# Side-chain replacements in a minibinder for a YbaK-like protein

The target was a YbaK/aminoacyl-tRNA synthetase-associated domain-containing protein from the Patescibacteria group. Its site spanned several strands and the neighboring loops and helices, mixing nonpolar and charged side chains.

Target sequence: MSVSKKVLAYLDGKKVKYEVVPHRKVFTAYDLAQTLGEELNKIAKTLLVKVELPELKKSGKYYVVAVPASYRVDPAKIKKQLKAARVELAPERVFKQLGIEPGALSPFAGMHQLELLLDKTLLRTKKAIVRAGSLTESLRVAVKDLHKMEKAKVGVFGGKVAGLKLQVKVQKAKRKRGSGKGKKKGRKGKR

Starting binder, 64 residues: MKTKEEVEEAIIEYPLKNQETYPDEYTRKEAMKEFKKFMKKYGGFSKKEKAEFFFLFVDLKGIQ

All structures and effects came from computation, and none from experiment. Each mutant was made from, and compared with, the working design, meaning the best one up to that point.

## F55N

Binder Phe55, in the third helix, lay against target Leu47, Val49, Val73, Pro75, Glu88 and Leu89. Introducing F55N was predicted to lower binding sharply, and the replacement was dropped. The mutant had no reliable placement on the target. A small, polar amide probably could not cover this mostly hydrophobic patch as the ring had.

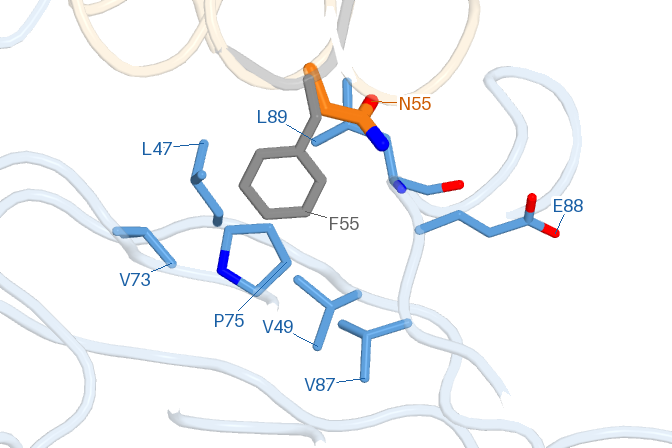
F55N overlaid on the earlier pose near target Leu47, Val49, Val73 and Leu89, with the old side chain gray, the new one orange and target residues blue. Only one of the repeated predictions is pictured each time, with dashes for its possible hydrogen bonds; the discussion ignores those that don't recur across predictions.

## D59Y

Binder Asp59, a helical turn further on, formed a salt bridge with target Lys45, hydrogen-bonded with Tyr30, Lys45 and Val73, and packed against Leu47, Arg72 and Val73. D59Y made the binder much worse in predicted binding and was discarded. No trustworthy complex emerged. Tyrosine removed the charge and added bulk, either of which could have disrupted this network.

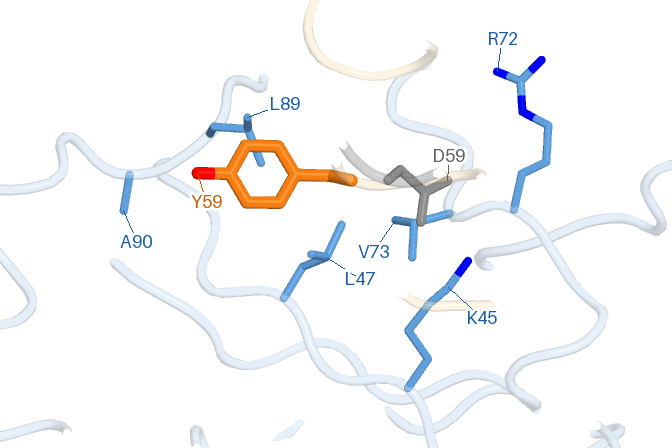
D59Y overlaid on the earlier pose near target Lys45, Leu47, Arg72 and Val73.

## D59T

Threonine next replaced the same aspartate, the partner of target Lys45. In terms of predicted binding, D59T was a long step backward, and Asp59 stayed. The binder's position was again uncertain. Because threonine is small, bulk alone seemed an inadequate explanation, which pointed to the missing carboxylate.

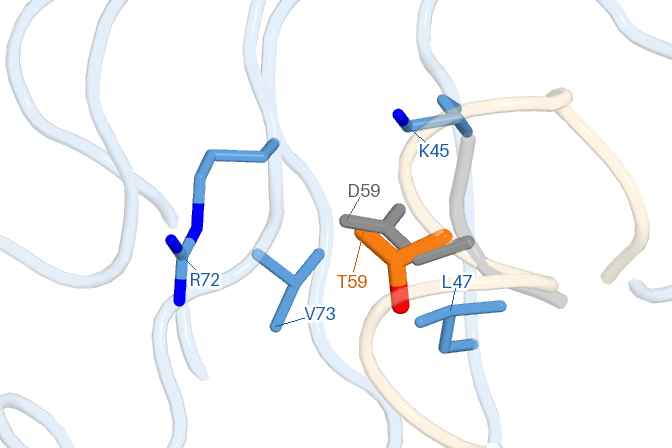
D59T overlaid on the earlier pose near target Lys45, Arg72 and Val73.

## R28M

Binder Arg28, in the second helix, touched target Leu89 and hydrogen-bonded to the Ala90 backbone. With R28M, the target was expected to be held more weakly, so arginine was retained. Met28 rested against target Glu92, and the binder shifted, gaining some contacts but losing hydrogen bonds from its Asp59 to target Tyr30 and its Gln64 to target Thr46. A wholly nonpolar side chain may have been a poor neighbor for the glutamate.

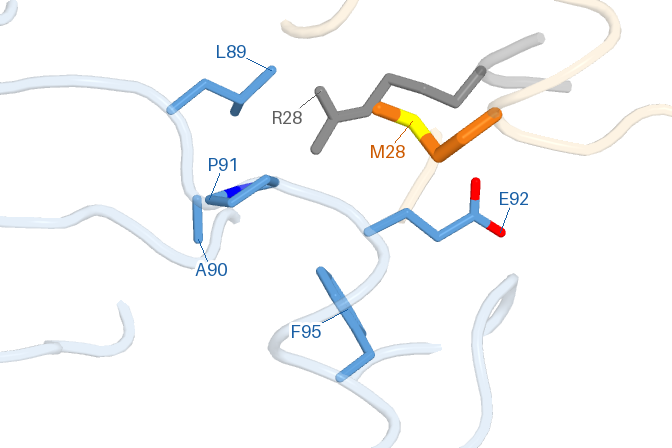
R28M near target Leu89, Ala90 and Glu92.

## D59W

Tryptophan took the place of binder Asp59, which sat among target Lys45, Leu47, Arg72 and Val73. D59W yielded a far looser binder in the model and was set aside. No dependable arrangement was found. Like tyrosine and threonine, tryptophan could not form the salt bridge, the likeliest shared cause.

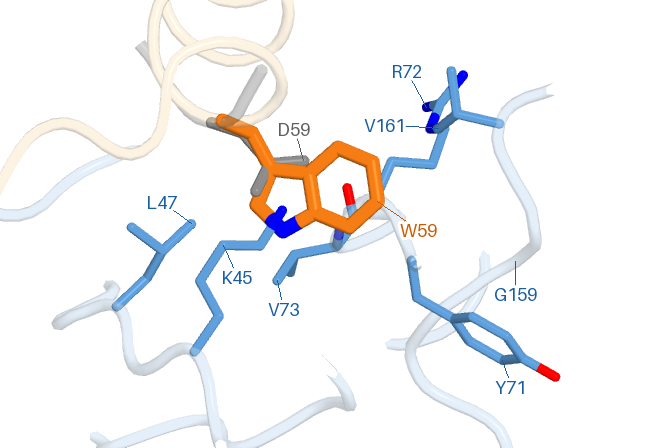
D59W overlaid on the earlier pose near target Lys45, Tyr71, Arg72 and Val73.

## F54W

Binder Phe54, in the third helix, leaned on target Leu89. After F54W, the binder showed a gain in predicted affinity, and this mutant became the working design. Trp54 had the same partner. Its larger ring may have covered the leucine more fully, though no new contact explained the gain.

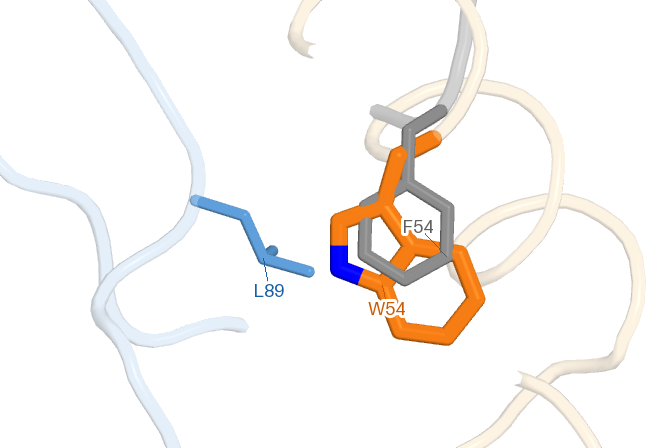
F54W beside target Leu89.

## F55Y and K61Y

Binder Phe55 occupied the patch around target Leu47, Val49 and Val73, while Lys61, in the same helix, only grazed target Thr28 and Tyr30. Introducing F55Y with K61Y was predicted to lower binding greatly, and neither was kept. The complex could not be modelled with confidence. Burying a hydroxyl in the nonpolar patch was a plausible cause, consistent with F55N, but K61Y could also have contributed.

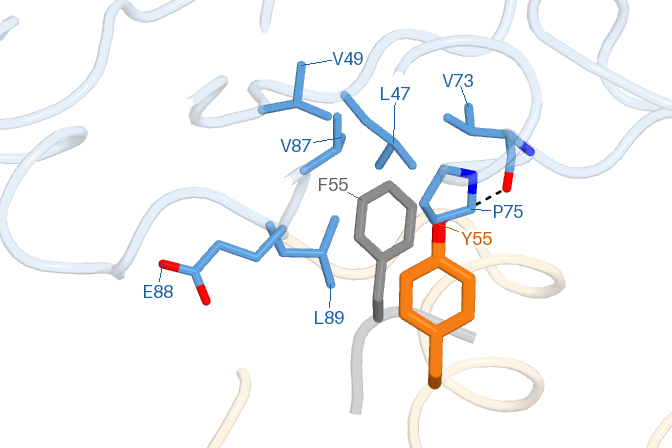
F55Y near target Leu47, Val49, Val73 and Pro75.

## I63P

Binder Ile63, in the C-terminal tail, brushed target Phe27, Thr28, Thr46 and Leu47. I63P made the binder better in predicted binding, and it joined F54W in the working design. Pro63 packed against target Pro102, and the binder moved. Its Glu8 gained a salt bridge with target Arg72, its Ile12 reached Val161, and its Lys48 no longer lay near the like-charged target Lys79. Loop contacts with target Phe27 were rearranged. Proline restricts the backbone and may have steadied the tail, although the benefit could also have come from the shift.

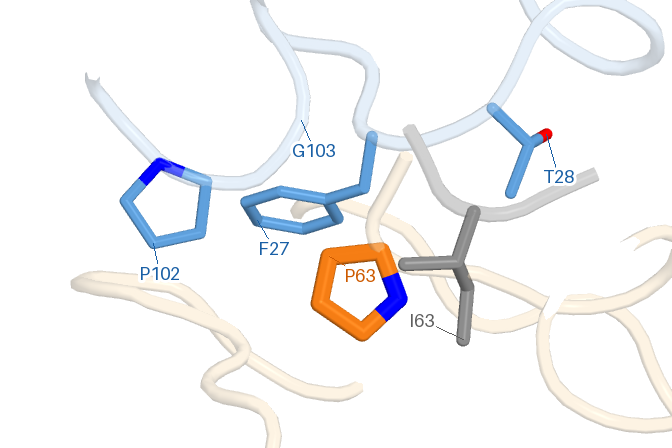
I63P near target Phe27, Thr28 and Pro102.

## Q19I and D59H

Binder loop residue Gln19 touched target Lys25 and hydrogen-bonded to its backbone, and Asp59 still paired with target Lys45. For predicted binding, Q19I with D59H was a major setback, and both were abandoned. The mutant lacked a credible binding position. Losing the carboxylate fitted the earlier results at position 59, but isoleucine also removed a hydrogen-bonding group, and the effects could not be separated.

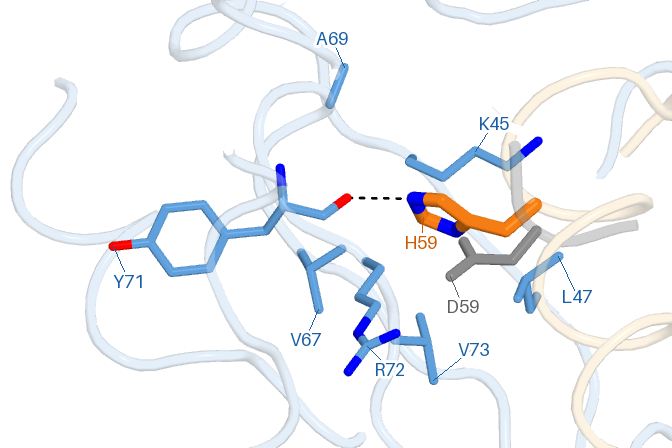
D59H near target Lys45, Leu47, Arg72 and Val73.

## Y26A and R28Y

Binder loop residue Tyr26 rested on target Phe27, while Arg28 now touched target Glu92 and still bonded to the Ala90 backbone. With Y26A and R28Y, the computed hold on the target was weaker, so the working design stood. Ala26 made no lasting contact, and Tyr28 touched Glu92 without the Ala90 bond. Lost aromatic packing on Phe27 was a possible cause, though this pair could not establish it.

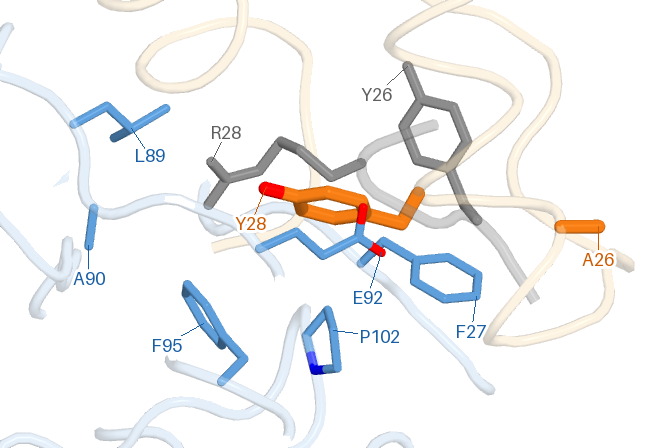
R28Y and Y26A near target Phe27, Ala90, Glu92 and Phe95.

## R28K

Lysine replaced binder Arg28, the contact for target Ala90 and Glu92. R28K yielded a binder predicted to be roughly equivalent to the working design and was not adopted. Lys28 packed against Glu92 and made a backbone hydrogen bond with it, while the binder's loop gained bonds to target Arg24 and Asp31. The Ala90 bond therefore appeared replaceable.

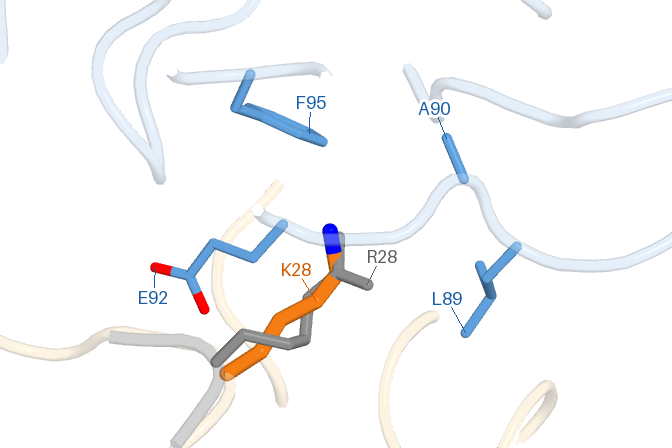
R28K near target Ala90, Glu92 and Phe95.

## K17E

Binder loop residue Lys17 made only glancing contact with target Phe27 and Asp31. After K17E, predicted affinity was about level with the working design, which was left unchanged. Glu17 had no persistent partner, suggesting that this position was too peripheral for its charge to matter much.

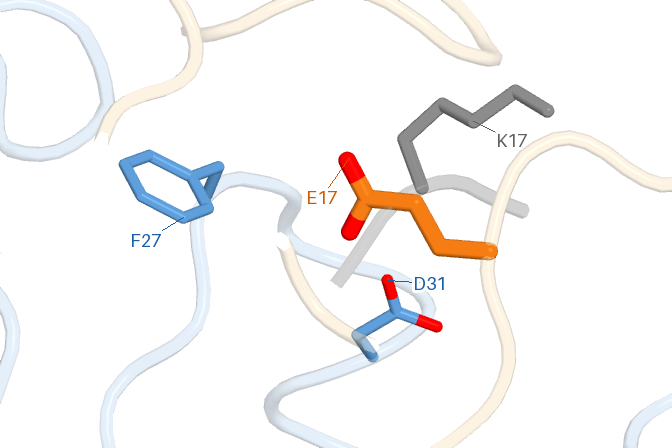
K17E near target Phe27 and Asp31.

## Q19E and L60P

Binder Gln19 bonded to the backbone of target Lys25, and Leu60, in the third helix, skimmed target Thr28, Lys45, Tyr71 and Val161. Introducing Q19E with L60P was predicted to lower binding severely, and the pair was dropped. No convincing complex formed. Proline may have distorted the helix beside Asp59, but glutamate also lacks the amide that could donate to the Lys25 backbone.

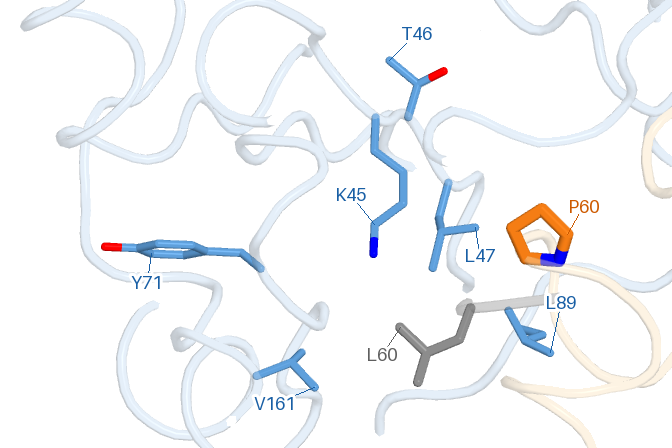
L60P overlaid on the earlier pose near target Lys45, Tyr71 and Val161.

## L60F

Binder Leu60, with its light contacts around target Tyr71 and Val161, was next changed alone. L60F made little difference to predicted binding, and leucine stayed. Phe60 packed against target Arg72 and Val161, while binder Tyr22 lost contact with target Phe27. The position evidently had room for a ring, but the added packing brought no net benefit.

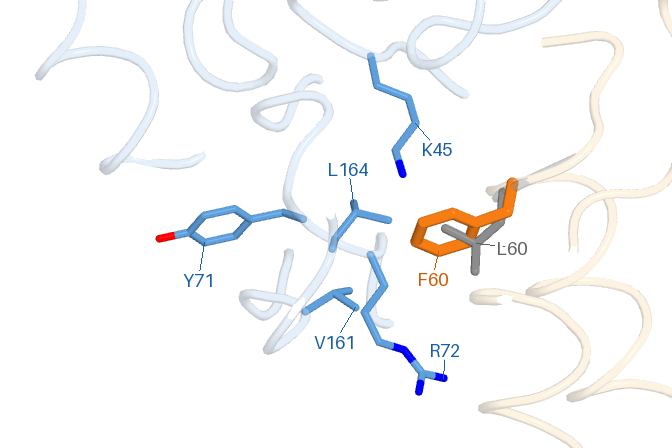
L60F near target Tyr71, Arg72 and Val161.

## T21I and R28Y

Binder loop residue Thr21 had no regular target contact, and Arg28 engaged target Ala90 and Glu92. In terms of predicted binding, T21I with R28Y was an improvement, and both were adopted. Ile21 still had no steady partner, but Tyr28 packed against target Glu92 and Phe95. Binder Gln19 also reached target Phe27, and binder Thr27 reached Pro102. Aromatic packing on Phe95 may have helped, although neither replacement was tested alone. The contrast with the earlier Tyr28 mutant suggested that Tyr26 was worth keeping, that Ile21 helped indirectly, or both.

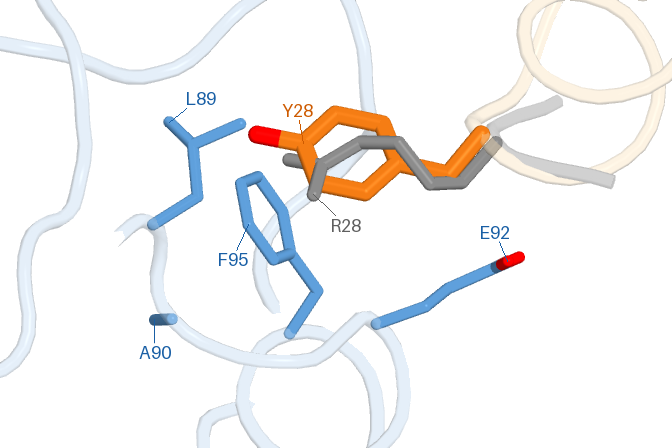
R28Y near target Ala90, Glu92 and Phe95.

## The resulting design

The best design carried T21I, R28Y, F54W and I63P. Its interface was modelled with confidence, and its predicted binding was far better than that of the starting binder.

Final sequence: MKTKEEVEEAIIEYPLKNQEIYPDEYTYKEAMKEFKKFMKKYGGFSKKEKAEFWFLFVDLKGPQ

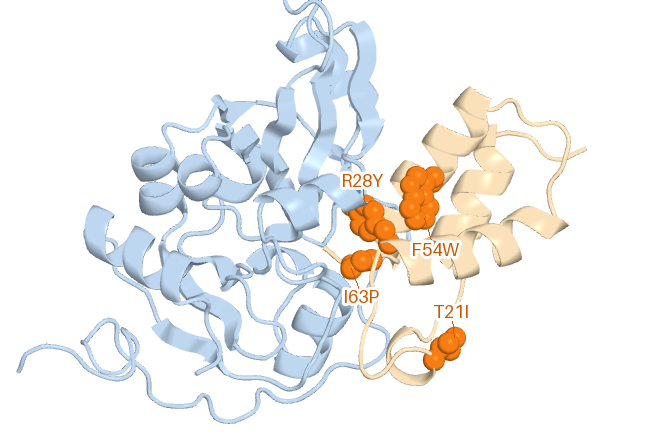
The final complex, with the target pale blue, the binder pale orange and side chains that differ from the start as orange spheres.

## What this target wanted from a binder

The predictions favored a helix anchored by Phe55 on the target's Leu47, Val49 and Val73 patch and by Asp59 against target Lys45. Beside these, they preferred tryptophan at position 54 over target Leu89, and proline at position 63 against target Pro102. With less certainty, they supported Tyr26 on target Phe27, Gln19 at the target Lys25 backbone, and Tyr28, accompanied by Ile21, against target Glu92 and Phe95. Binder positions 17 and 60 tolerated glutamate and phenylalanine, respectively, without benefit.

The predictions argued most strongly against losing the carboxylate at position 59 or placing a small polar residue at 55, and also disfavored methionine at 28. Tyrosine at 55 and proline at 60 were suspect, though each was seen only alongside another replacement.